A minibinder on the helices and strands of an Mce-associated membrane protein

The surface that this binder covered on the Mce-associated membrane protein was made up of helices, neighbouring strands and the loops leading from them. The binder, a chain of 73 residues, lay against it mainly through its first helix and third strand. All structures and binding outcomes described here were predicted by computation, and none came from an experiment.

Target sequence: MRRGQLVTRVGLAVAALFCGAGAWTYADARTDDGLAHSRERDAVLDAGRHSLAVLTSLDASTRESAAKSVRAWRDTATGPLRTELARTESEAGASARGTVTEAAVTALDTRAGTAKLIATVRVEVTPEGAKARTTDRKRLEAVLSRTVDGTWKVRALSAVPVADQADEPEDAGDPEGEEKR

Starting binder sequence: QSPSDDLLFRFILLQFSENISPEDRERALEEFRRQKPRPGRPFEFYFNGKDGNRYRLIFEIDDNHYWWELRRR

Structure prediction before any mutation:
Amino acid sequence: MRRGQLVTRVGLAVAALFCGAGAWTYADARTDDGLAHSRERDAVLDAGRHSLAVLTSLDASTRESAAKSVRAWRDTATGPLRTELARTESEAGASARGTVTEAAVTALDTRAGTAKLIATVRVEVTPEGAKARTTDRKRLEAVLSRTVDGTWKVRALSAVPVADQADEPEDAGDPEGEEKR
Amino acid sequence: QSPSDDLLFRFILLQFSENISPEDRERALEEFRRQKPRPGRPFEFYFNGKDGNRYRLIFEIDDNHYWWELRRR
Repeated sequence: MRRGQLVTRVGLAVAALFCGAGAWTYADARTDDGLAHSRERDAVLDAGRHSLAVLTSLDASTRESAAKSVRAWRDTATGPLRTELARTESEAGASARGTVTEAAVTALDTRAGTAKLIATVRVEVTPEGAKARTTDRKRLEAVLSRTVDGTWKVRALSAVPVADQADEPEDAGDPEGEEKR
Repeated sequence: QSPSDDLLFRFILLQFSENISPEDRERALEEFRRQKPRPGRPFEFYFNGKDGNRYRLIFEIDDNHYWWELRRR
């Protein structure tokens, strides 16, 4: 039974050579562009994690805390998402707390100032007047834009949908539906 | 339906803002108010997404759980 540990030593030697040669070559080729791209990807990741935690959290234990949450949502958003958040009214009610457990930048266009990030968020919901009861995981994709002051904000959220294989393919419906107007 | 449910449902819809059009979002809110989800009475809402796919939004309350999910048909 050959053990994988013998590959470890060869792997370390290859990695050392690869890193040394690669670092020299890469440093010459993109001292400016590569570092700027890496720094901007880190900025997107940091902003995205913060923004998703805010956008998946709602402290509605009081009307004042709910208003603060809604304002925080708007402050992390831009473009279409920010427009949708205008005029959201605040009231006390059930709360939610989102925690970003994993996140990765999946696209970054530093020239256009756009990015995509995918994340897993754990959401706990606290019904009004009760203790936190539920844990639910969500997989979300965020589209971010860099604003004129250089900060990254969320312009769109989408859920990664689950395939719905258990549906009966119709509403082979029949009744008449009463459409309301 | 209690006043607190509206803000929670708007919060949930925020997570799908790119999946659902503004018109369908308002229909979902109206339907949420009409259905008044509670234990034993889950909410379902069907719509055609911005990408042309058919979706089903599910929101369900169990004894100690709130959960929601977007499913593509």

A script chose the replacements, all of them in the binder. Each mutant was made from the best design so far and compared with it.

The first mutant carried P3D+E18L+Y66L. P3, in the binder's opening loop, had grazed target E91. E18, in the first helix, had rested on target A156 and S158 with a backbone hydrogen bond to L157, and Y66, in the third strand, had covered target V125 and P127. In the computational screen, the combination was predicted to leave binding about the same, and the starting design stayed. D3 made no lasting contact, L18 kept the glutamate's contacts, and L66 left P127 but gained a backbone hydrogen bond to target T134. Gains and losses may have balanced.

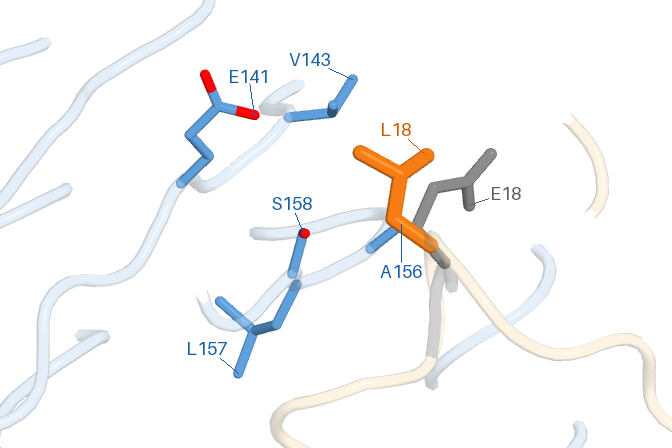
E18L beside target A156, L157 and S158, with the old side chain in gray, the new one in orange and target residues in blue. Throughout, dashed lines are the polar contacts of just the one model drawn; the text goes by what most predictions agree on, which may be fewer bonds.

In L14Y+N64W, the first-helix leucine had lain against target W73 and L85, while the loop asparagine had only brushed target R133 and T134. Predicted affinity turned out far lower, and the mutant was dropped. Y14 lost W73 and hydrogen-bonded to target T88 and the backbone of E84, while W64 stayed peripheral. Backbone bonds from binder Q15 to target A159 and from binder L70 to target V162 disappeared. The larger, more polar tyrosine probably fitted the hydrophobic site poorly, although it was not tested alone.

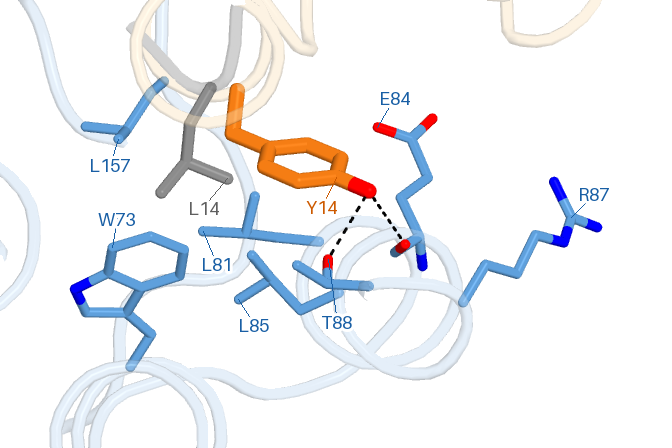
L14Y among target W73, E84, L85 and T88.

D6R+N19V altered two first-helix residues. D6 had sat near the like charge of target E91, and N19 had touched target S158 and hydrogen-bonded to the backbone of A159. Much weaker binding was computed for this pair, which was not kept. R6 formed a salt bridge with E91, but V19 made no steady contact, and binder F11 lost target S57, L58 and A96 while gaining L55. Valine's inability to form a side-chain hydrogen bond may have mattered, as may a shift of the helix caused by the arginine.

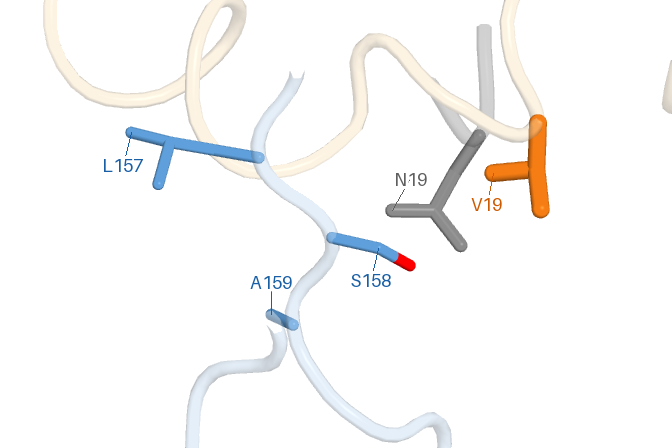
N19V beside target L157, S158 and A159.

L7Y+R72Y replaced a first-helix leucine that had touched target L58, and a third-strand arginine that had rested on target P161 with backbone bonds to V162 and D164. The pair was predicted to make little difference to binding and was set aside. Y7 kept L58 and reached the target loop from E89 to E91, hydrogen-bonding to the backbone of E89. Y72 lost the bond to D164, which may have offset the wider contact at position 7.

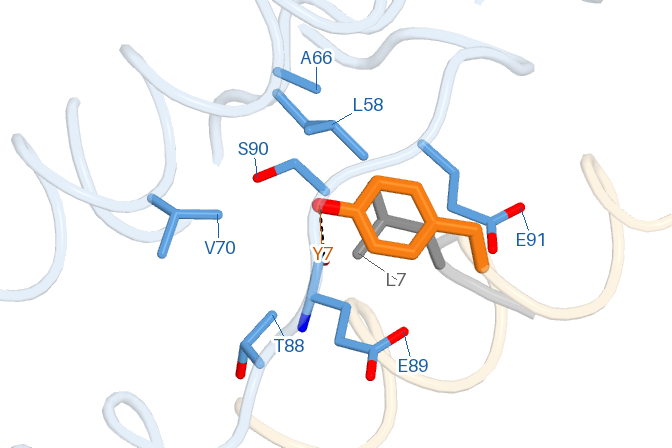
L7Y with target L58, E89, S90 and E91.

In S4G+L8H, the serine of the opening loop had lain against target G93, and the first-helix leucine against target A94. Modelled affinity came out higher, and this became the best design so far. H8 kept the contact with A94 and added a hydrogen bond to its backbone, which a leucine side chain cannot make. G4 only skimmed the target loop, and binder D6 no longer sat close to target E91. The new bond or a more flexible binder loop could have helped.

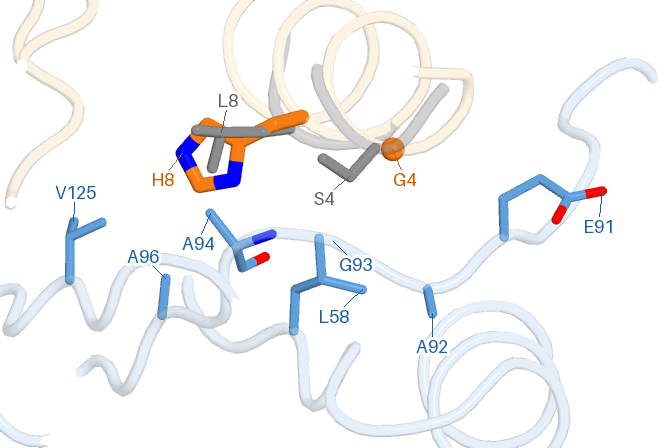
L8H and S4G near target E91, A92, G93 and A94.

N19Q+E26D+R56E changed three polar contacts. N19 had engaged target S158 and A159, while E26 in the second helix and R56 in the second strand had formed salt bridges with target R87 and D164, respectively. The calculation gave essentially unaltered binding, and none was carried forward. Q19 preserved the asparagine's contacts, but both salt bridges vanished. Such bridges may have contributed little, unless the glutamine compensated for them.

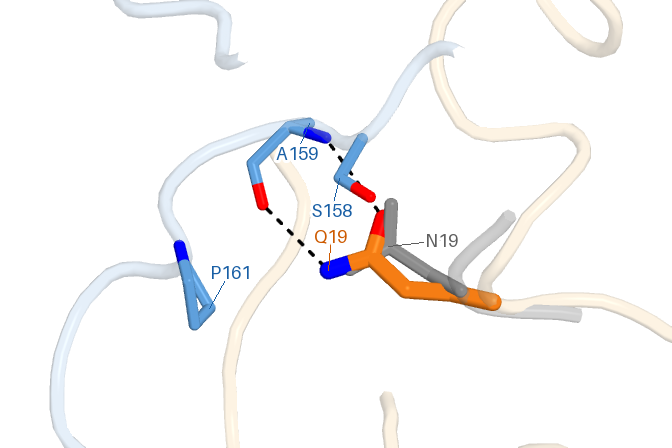
N19Q beside target S158, A159 and P161.

H8F+R10Q+E18L lay wholly in the first helix. H8 had touched and hydrogen-bonded to target A94, R10 had grazed target R87, and E18 had lain along target A156 to S158. The screen predicted stronger binding, and all three replacements were kept. F8 gave up the hydrogen bond but spread over target A94, A96 and V125, while Q10 brushed target T88 and L18 retained the earlier contacts. An aromatic ring on a nonpolar patch was the likeliest explanation, since E18L had already appeared in a neutral mutant, but its effect was not isolated.

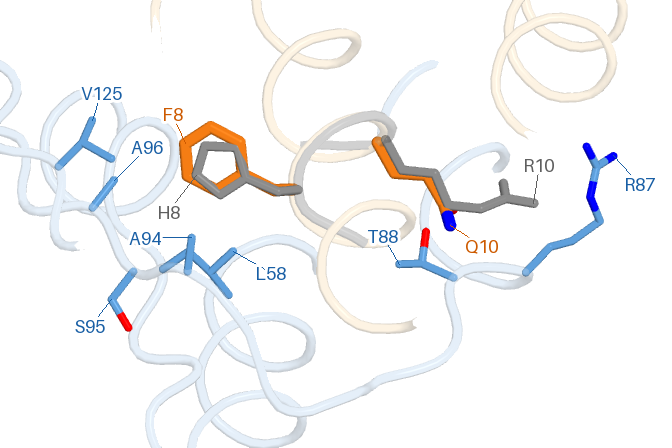
H8F and R10Q with target R87, T88, A94, A96 and V125.

In Q15L+R71Y, the first-helix glutamine had rested on target L140 and shared a backbone bond with A159. The third-strand arginine had touched target V162 and formed a salt bridge with D164. Predicted affinity proved far lower, and the mutant was discarded. The binder could not be placed on the target with confidence, so there were no reliable contacts to explain the loss.

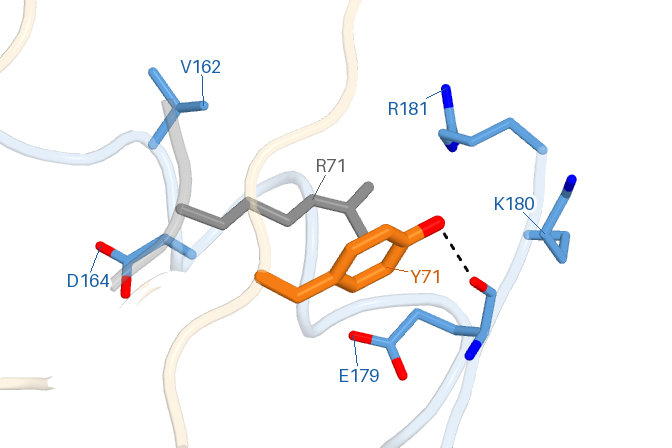
R71Y with target V162 and D164.

N64T+R73N involved a loop asparagine at the fringe of target P127, A130 and T134, and the terminal arginine, which had paired with target D164. Computed binding was about the same, and neither replacement was kept. T64 remained marginal and N73 had no steady partner, suggesting that the terminal salt bridge was dispensable.

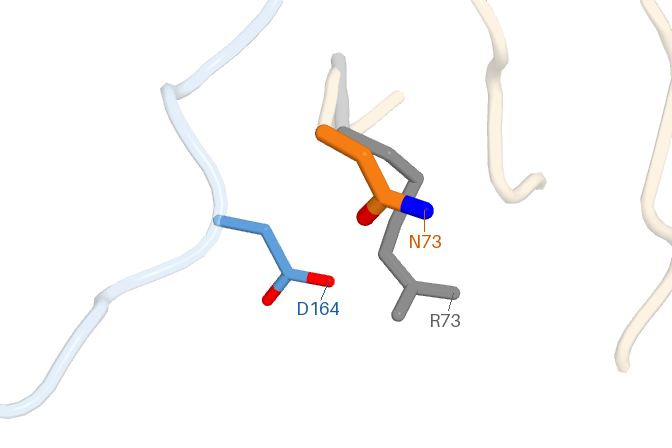
R73N near target D164.

N64T+W67Y combined the same loop replacement with one in the third strand, where W67 had made only glancing contact with target D136. This pair was predicted to leave binding much as it was, and it was not adopted. Both new side chains stayed at the edge of the interface, where there was probably little to gain or lose.

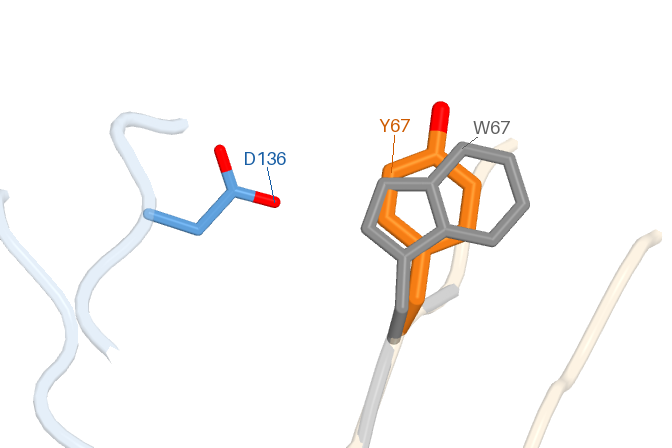
W67Y near target D136.

In L70Q+R73L, the third-strand leucine had shared a backbone bond with target V162, and R73 had paired with target D164. Affinity turned out lower in the model, and the mutant was rejected. Neither new residue held a steady contact, and the binder shifted, separating its L14 from target W73 and breaking the backbone bond between its Q15 and target A159. Because R73N had been tolerated, the polar glutamine at position 70 was the likelier cause, perhaps by unsettling the strand.

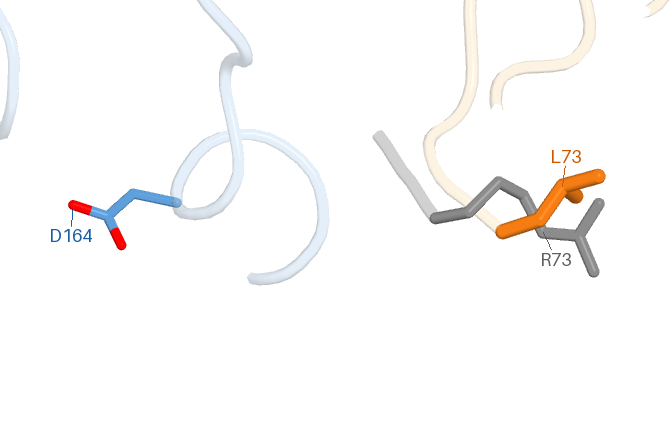
R73L near target D164.

G4S+R56E restored the original serine where glycine had come to share a backbone bond with target A92, and reversed the charge of an arginine paired with target D164. Roughly unaltered binding was computed, so G4 and R56 remained. S4 hydrogen-bonded to target E128, and E56 lost contact. The result hinted that, with F8 present, neither the glycine nor this salt bridge was essential.

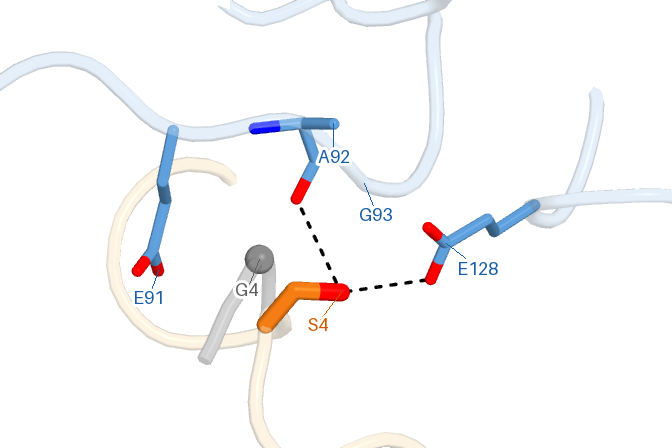
G4S with target E91, A92, G93 and E128.

R25K+R73K exchanged two arginines for lysines. R25, in the second helix, had formed a salt bridge with target E84 close to the like charge of R87, and R73 had paired with target D164. The screen predicted no real change in binding, and the arginines stayed. K25 preserved its bridge, whereas K73 only brushed target D164 and D167, again suggesting an undemanding terminus.

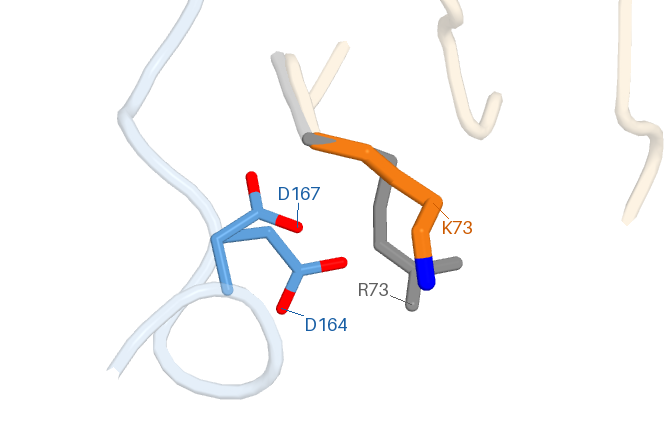
R73K near target D164 and D167.

R25K+R71M repeated the replacement opposite target E84 and removed the arginine that had lain on target V162 and bridged to D164. Predicted affinity came out about the same, and the mutant was not kept. K25 held its bridge, while M71 barely reached either former partner. Loss of the salt bridge at position 71 therefore seemed insufficient to explain Q15L+R71Y, leaving Q15L or the tyrosine ring as suspects.

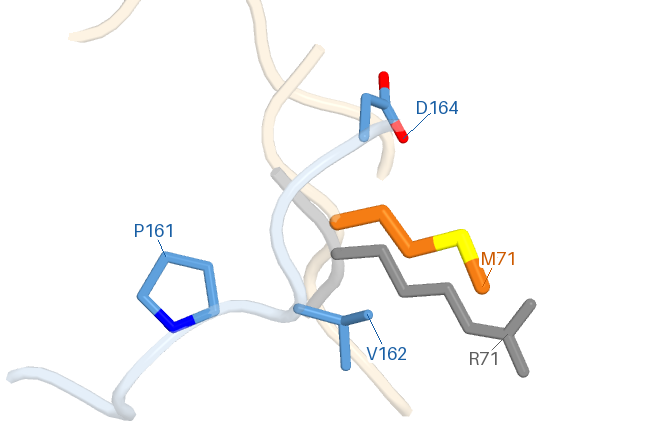
R71M beside target P161, V162 and D164.

L14M+R73K returned to the leucine lying against target W73 and L85 and the arginine paired with target D164. Computed binding was little altered, and the best design so far stood. M14 kept both contacts and added target L55 and L81, while K73 lost the salt bridge. A flexible, nonpolar methionine apparently fitted where tyrosine had not, though the extra contacts brought no evident net gain.

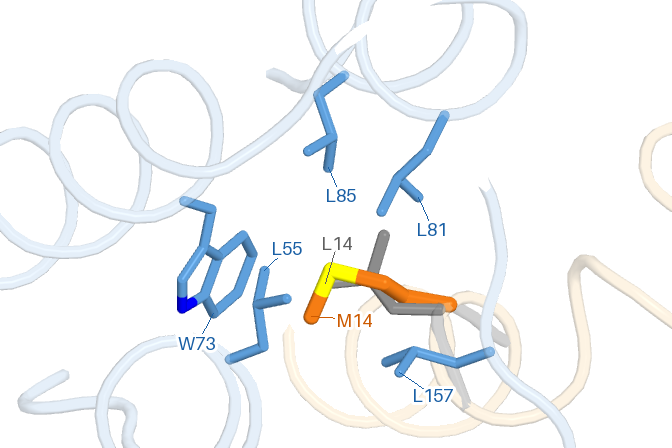
L14M among target L55, W73, L81 and L85.

F16I+N19Q changed two first-helix residues, of which F16 had rested on target A159 and N19 had hydrogen-bonded to target S158. The pair was predicted to strengthen binding and was kept. I16 only grazed target L157 and A159, while Q19 both bonded to S158 and lay against it. The longer amide may have fitted better, but N19Q had also appeared in a neutral mutant, and the contacts did not fully explain the gain.

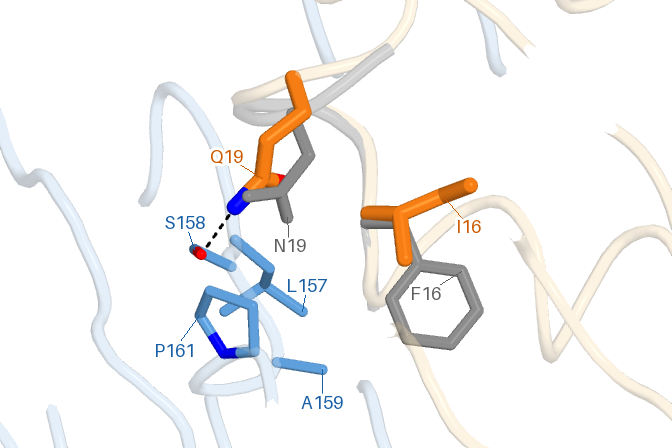
N19Q and F16I with target L157, S158, A159 and P161.

That mutant was the best design overall. It carried S4G+L8F+R10Q+F16I+E18L+N19Q relative to the start, had a confidently modelled interface, and was predicted to bind far better than the starting design.

Final binder sequence: QSPGDDLFFQFILLQISLQISPEDRERALEEFRRQKPRPGRPFEFYFNGKDGNRYRLIFEIDDNHYWWELRRR

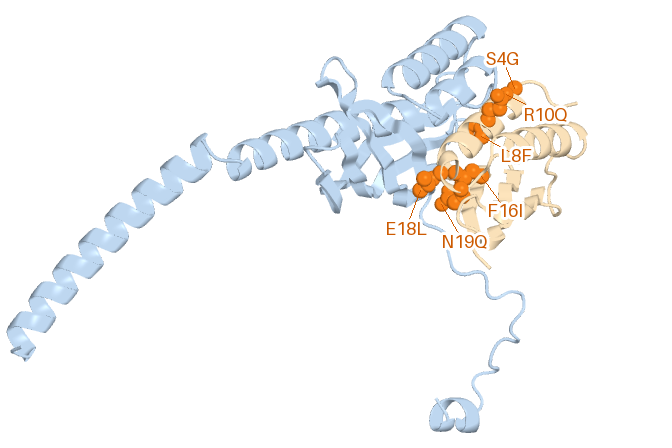
The whole final complex, with the target in pale blue, the binder in pale orange and the side chains that differ from the start as orange spheres.

The predictions favored a binder helix with a nonpolar face: L7 and F11 against target L58 and W73, an aromatic ring at position 8 over target A94 and V125, and leucine or methionine at position 14 against target W73 and L85. Further along, they favored backbone bonds from binder positions 15, 17 and 18 to target A159 and L157, with an amide side chain at position 19 beside target S158. In the third strand, Y66 and W68 covered the patch around target V125, while L70 and R72 paired with the target backbone at V162 and D164.

The salt bridges from binder positions 26, 56, 71 and 73 each appeared expendable. The replacements to avoid, with the caution that each was tried alongside another, were tyrosine at 14, leucine at 15, valine at 19 and glutamine at 70, and possibly arginine at 6 and tyrosine at 71. Overall, the predictions favored preserving hydrophobic fit and backbone hydrogen bonds over adding charge pairs at the rim.